An aspartate on a loop of ribosomal RNA small subunit methyltransferase D, from Pseudomonadota, is the landmark of this site: side chains from separate helices of a 66-residue minibinder converge on it.

Target sequence: MRVKPSRIRIIAGKWRGRKLEVIDAPGLRPTQDRVRETLFNWIQQEIVGARCLDLFAGTGALGFEALSRDASEVIMVESDAKAVEYLKQHAELLKSENQMIQLADAMSWLKQGVKGFDIIFLDPPFKQGYIEKCCAIIKQESLLNTNGLVYIESEKNLEIPDGWHIKKQKNAGQVQSLLIELSQE

Starting binder: QELRERYGRPAFQRFLRQLSADERQRVRQMYREFVEENGLDYSFQYDDDEELYIEFIRQVIEYFNQ

Structure prediction before any mutation:
Amino acid sequence: MRVKPSRIRIIAGKWRGRKLEVIDAPGLRPTQDRVRETLFNWIQQEIVGARCLDLFAGTGALGFEALSRDASEVIMVESDAKAVEYLKQHAELLKSENQMIQLADAMSWLKQGVKGFDIIFLDPPFKQGYIEKCCAIIKQESLLNTNGLVYIESEKNLEIPDGWHIKKQKNAGQVQSLLIELSQE
Amino acid sequence: QELRERYGRPAFQRFLRQLSADERQRVRQMYREFVEENGLDYSFQYDDDEELYIEFIRQVIEYFNQ
């Protein structure tokens, strides 16, 4: 019995309702619409005009949703060449021009110190310590603009690193969603 | 029709791409003010009133062209 191809749906904005085919890989679960909807409700007042980083871009679900909601630019970093091909095909299909798709290892890319982000999305493979490492680099290299935000999807019960404040938190099944900012003072 | 060409979403996307960090902060501030002044919620920006969103875009673009 053949499994239907996985698709992501853009929830709102100029591409609302568009469906994008994604890589059907073993063990990969598509991000649920409700999780993306929750995130974008949290950042509704910050997304228009925001410069965003989608560091573990995968299917592009977060990055393209951000662009659909009038983010000013999204840099999408992805290490898998096939996934990058899908991202480029999606951008072409949507006639999207405000993305920058980078075939690169996420940690290597982040360490280059590209600055000026208003929102950074972190949806890495779970239980490999990426969240702690990324948050340390983002803080140490000052990659966020003033009042910048980091969105995290992680395994349940992940503790955020020192120096960060949780603005929003929600658990859905085995996934924890967090919106964090650098601690004041 | 002319407003849609000048201040539609494609024009807005091209405009947003050219902004500096400080200019993007100003756009976000203008958006928050627009939403509050018009008694809207966050869903406004995603098709509740296209004409009103075009008016927001016009206000932003004209602000930066002065």

That aspartate is target D70. Binder F12 and L16 lie against it, while Q13 and Y53 hydrogen-bond to it. Elsewhere, binder R17 forms a salt bridge with target E97, and binder R24 and R28 pair with target D118.

Every structure and binding verdict here comes from prediction, and none from measurement. Each design makes one substitution in the reference, meaning the best binder so far, and is compared with it.

## Design 1: S43L

Binder S43 sits in a loop, with no lasting contact to the target. What does a larger, nonpolar leucine do there?

Result: The design ranks about the same, and the starting binder remains the reference. Leucine finds no stable partner either, which probably explains the tie.

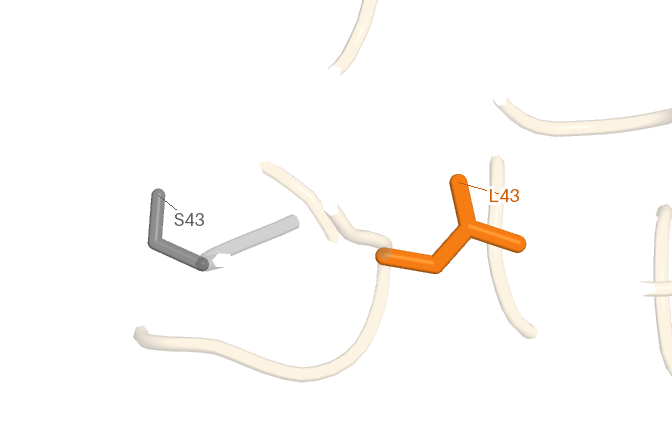
S43L with the old binder overlaid on the new pose, the old side chain gray and the new orange; target residues, otherwise blue, are too distant to draw. Only one of the repeated predictions is pictured each time, with dashes for its possible hydrogen bonds; the text goes by what most predictions agree on, which may be fewer bonds.

## Design 2: Y42V

In the same loop, binder Y42 rests against target Q44. What if valine replaces the ring?

Result: Predicted binding is essentially unchanged, and tyrosine stays. The valine's backbone hydrogen-bonds to target Q44, binder Y31 meets target Q45, and binder D47 gains a hydrogen bond to the target G13 backbone and a salt bridge with R16. These gains may merely offset the lost ring packing.

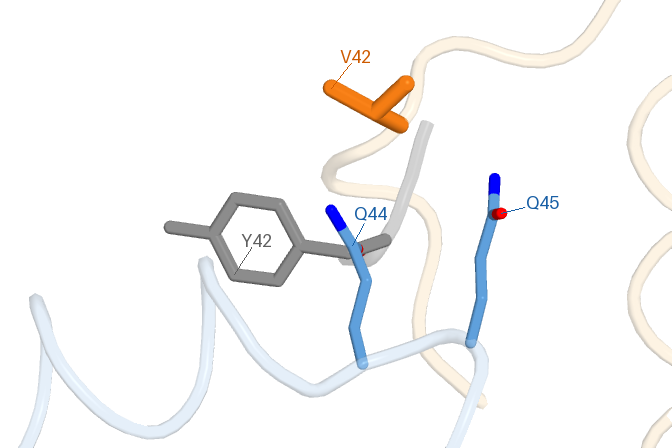
Y42V beside target Q44 and Q45, with the old binder overlaid on the new pose.

## Design 3: D48V

Binder loop residue D48 has no regular partner on the target. Does exchanging its charge for valine matter?

Result: The design ranks better and becomes the reference. Valine makes no steady contact either, so the contacts do not explain the gain.

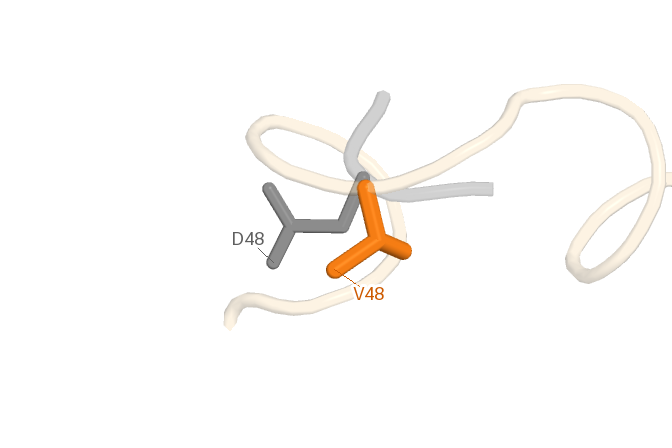
D48V, with no target residue near enough to draw.

## Design 4: D47G

Next door, binder D47 only grazes target R16. What happens when glycine removes the side chain?

Result: The ranking hardly moves, so D47 is retained. Glycine also just brushes R16, suggesting that the aspartate contributes little in this reference.

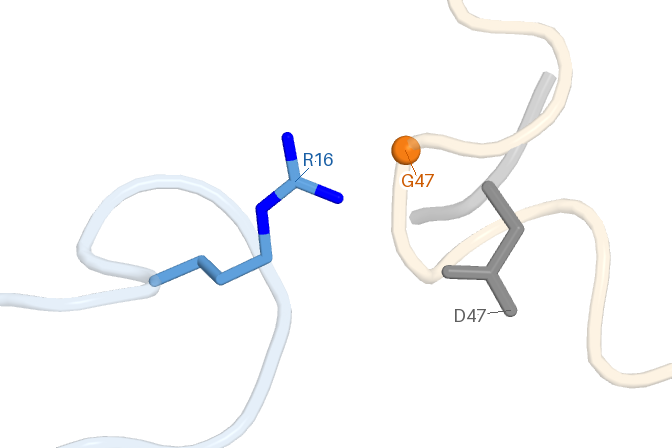
D47G near target R16.

## Design 5: Y46E

Binder Y46, also in the loop, leans on target A12 and R69. How does an acidic glutamate compare?

Result: It is expected to bind about equally well and is not kept. Its backbone hydrogen-bonds to target R16, but its charge lies near the similarly negative target E37, so gains and losses may cancel.

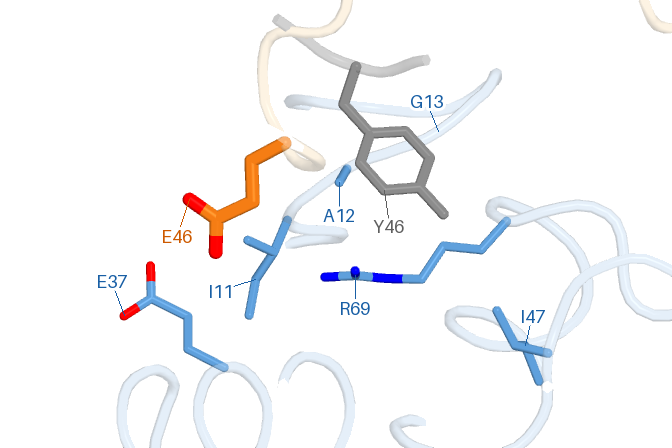
Y46E with target residues including A12, E37 and R69.

## Design 6: Q13S

On binder helix 2, Q13 lies against target K14 and hydrogen-bonds to D70 and N98. What comes of shortening it to serine?

Result: The design is predicted to bind more tightly, and Q13S is carried forward. Serine gives up the glutamine's side-chain bonds, keeps the backbone bond to target N98 and hydrogen-bonds to K14. A short polar side chain may fit here with less flexibility to lose on binding.

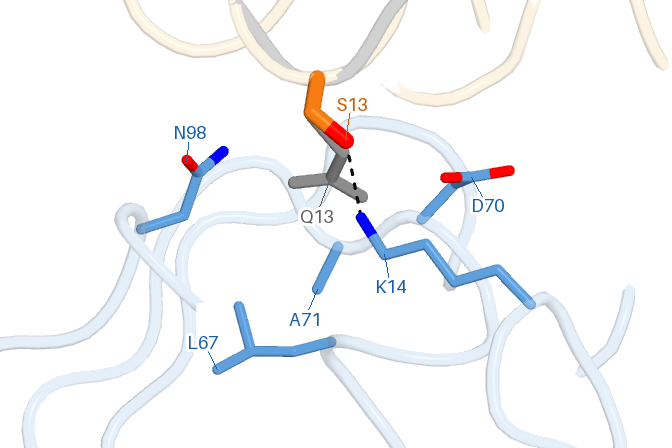
Q13S with target residues including K14, D70 and N98.

## Design 7: F12Y

Binder F12, on helix 2, nestles against target V48 and D70. What does adding a hydroxyl to its ring do?

Result: The design ranks worse, so phenylalanine stays. Tyrosine still meets target D70 but loses V48, perhaps because accommodating the hydroxyl shifts the ring.

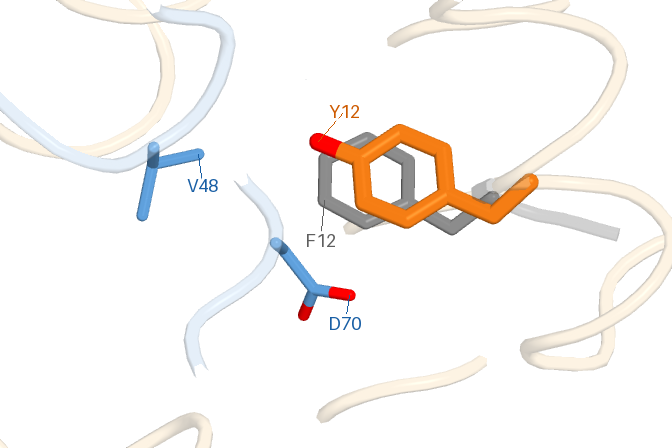
F12Y beside target V48 and D70.

## Design 8: Y31H

Binder Y31, on helix 3, scarcely reaches target Q44. How does the smaller ring of histidine fare?

Result: This design is expected to be a stronger binder and takes over as the reference. Histidine settles against target V48, so its compact ring plausibly fits that nonpolar surface more readily.

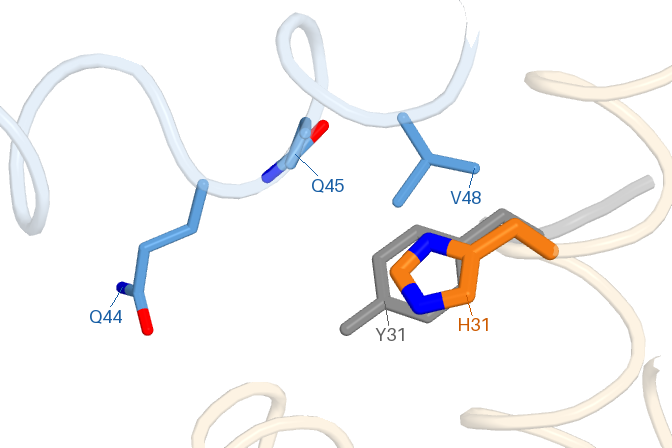
Y31H with target Q44, Q45 and V48.

## Design 9: Q45P

The binder's Q45, in the loop, makes glancing contact with target V48. What follows from installing proline?

Result: Binding is predicted to be weaker, and the substitution is dropped. Proline has no persistent target contact, although binder Y46 gains a hydrogen bond to the target R69 backbone. Its rigid ring may restrict the loop unfavorably.

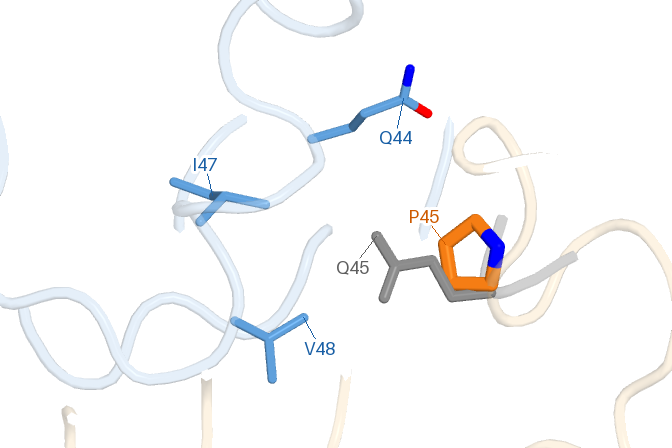
Q45P with target Q44, I47 and V48.

## Design 10: F12E

Back on helix 2, what if glutamate replaces binder F12, the ring that covers target V48 and D70?

Result: The design ranks far worse and is discarded. It cannot be placed on the target with confidence, so its contacts are uncertain. Losing the ring and bringing a negative charge toward target D70 are likely causes.

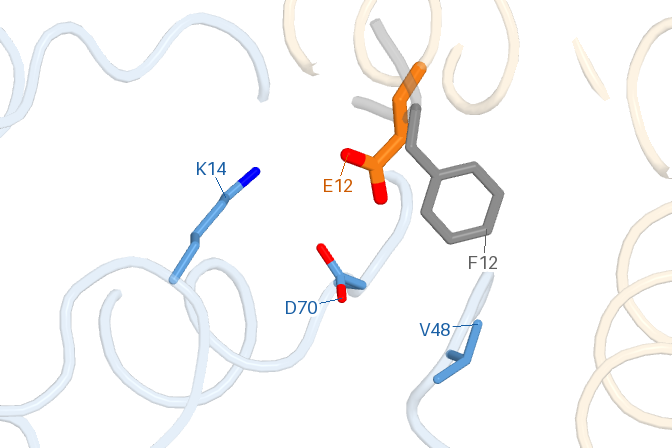
F12E with target K14, V48 and D70.

## Design 11: F12I

How does isoleucine, nonpolar but branched, compare with binder F12 against target V48 and D70?

Result: It is predicted to bind far more weakly, leaving F12 in place. Isoleucine loses target V48 and only skims D70, while binder Y46 picks up a hydrogen bond to the target R69 backbone. Together, the variants at position 12 suggest a need for a flat, wholly nonpolar ring.

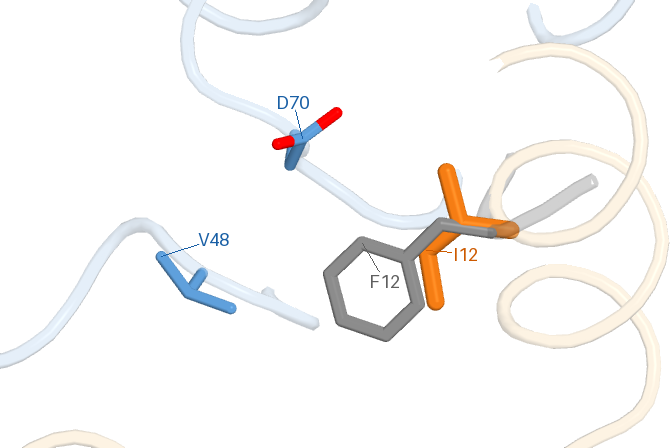
F12I beside target V48 and D70.

## Design 12: R9I

Binder R9, on helix 2, lies along target K14. What does isoleucine do in its place?

Result: The design ranks better, and R9I joins the reference. Isoleucine keeps the contact with K14, and binder D47 now rests on target G13. A nonpolar side chain can presumably cover the lysine's carbon chain without bringing positive charges together.

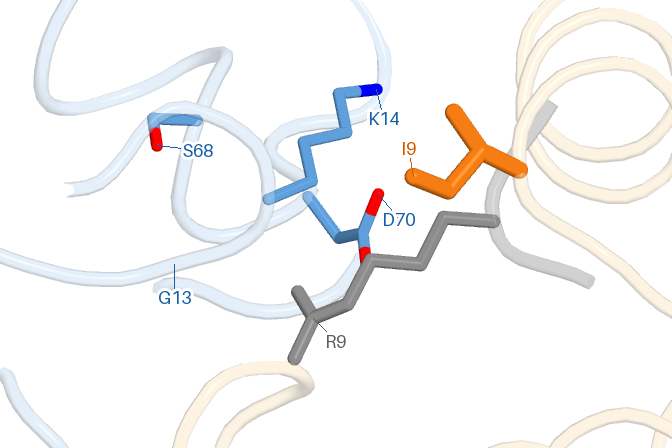
R9I with target G13, K14, S68 and D70.

## Design 13: R32S

On helix 3, binder R32 presses against target Q45 and hydrogen-bonds to its backbone. What happens when it shrinks to serine?

Result: Tighter binding is predicted, and this becomes the reference. Serine hardly reaches target Q45, so direct contacts do not account for the improvement.

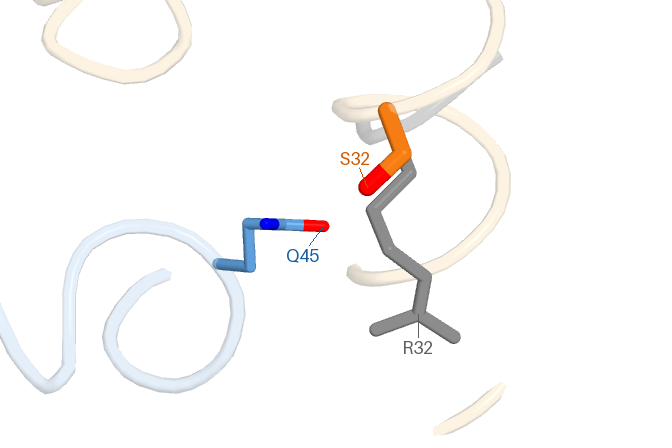
R32S near target Q45.

## Design 14: S43L

In the current reference, binder loop residue S43 lightly brushes target Q44. How does leucine fare in this setting?

Result: The design is expected to be a weaker binder, so serine stays. Leucine lies against target N41 and Q44, and its backbone hydrogen-bonds to Q44, added contacts that leave the decline unexplained. The same substitution is neutral in design 1, so its effect seems to depend on the surrounding sequence.

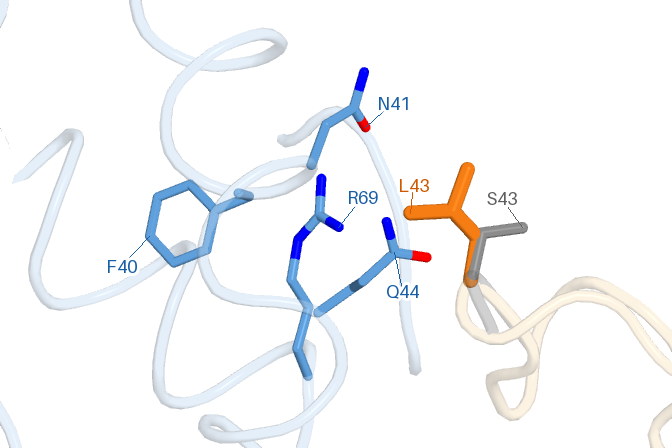
S43L with target F40, N41, Q44 and R69.

## Design 15: Q45D

Binder Q45 now reaches from the loop to rest on target R69 and hydrogen-bond to its backbone. What does a shorter, charged aspartate do?

Result: The design ranks far worse and is set aside. Aspartate leaves R69 to lie against target G13 and bond to its backbone, while binder D47 loses its hold on target A12 and G13. It appears to displace D47 and, like proline, to be a poor stand-in for glutamine's long, neutral side chain.

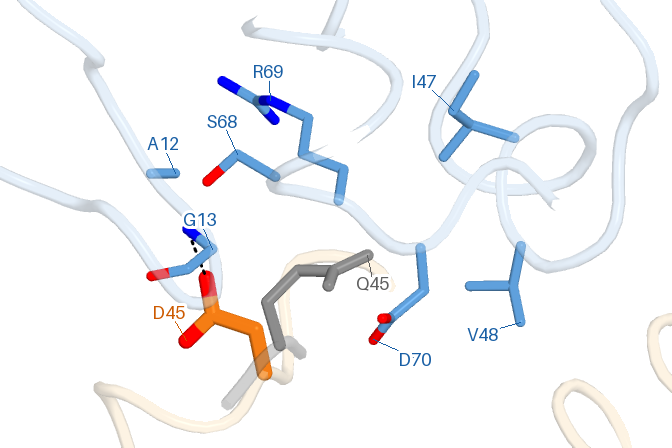
Q45D with target residues including A12, G13 and R69.

## The resulting binder

The best overall is design 13, carrying D48V+Q13S+Y31H+R9I+R32S. It ranks far better than the start, and its interface is predicted with confidence.

Final binder: QELRERYGIPAFSRFLRQLSADERQRVRQMHSEFVEENGLDYSFQYDVDEELYIEFIRQVIEYFNQ

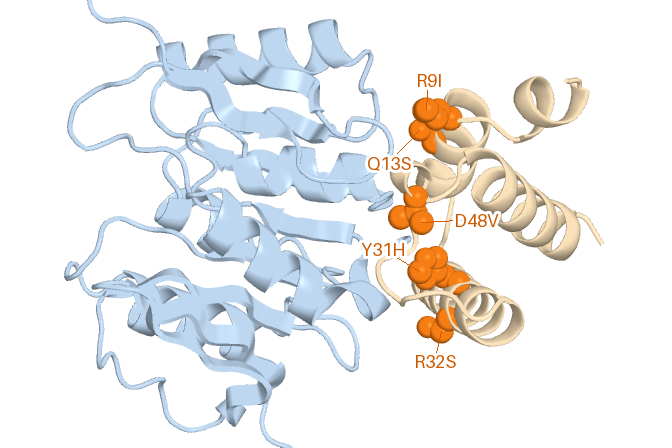
The whole final complex, with the target pale blue, the binder pale orange and side chains that differ from the start as orange spheres.

## What the target wants

The predictions favor phenylalanine at binder position 12, against target D70. Around it, they prefer nonpolar isoleucine at 9 and small polar serine at 13, both meeting target K14, and compact histidine at 31 on target V48. In the binder loop, they favor neutral glutamine at 45, reaching the target R69 backbone. Valine at binder position 48 and serine at 32 also help, for reasons the contacts do not reveal.

Binder L16 and Y53 flank target D70, R17 pairs with target E97, and R24 and R28 pair with target D118. These support the modelled interface, though no substitution tests them. Binder Y42, Y46 and D47 also touch the target, but each tolerates a replacement in an earlier reference.

The predictions argue against charge, a branched aliphatic chain or an added hydroxyl at binder position 12, against proline or aspartate at 45, and against leucine at 43 in the final sequence.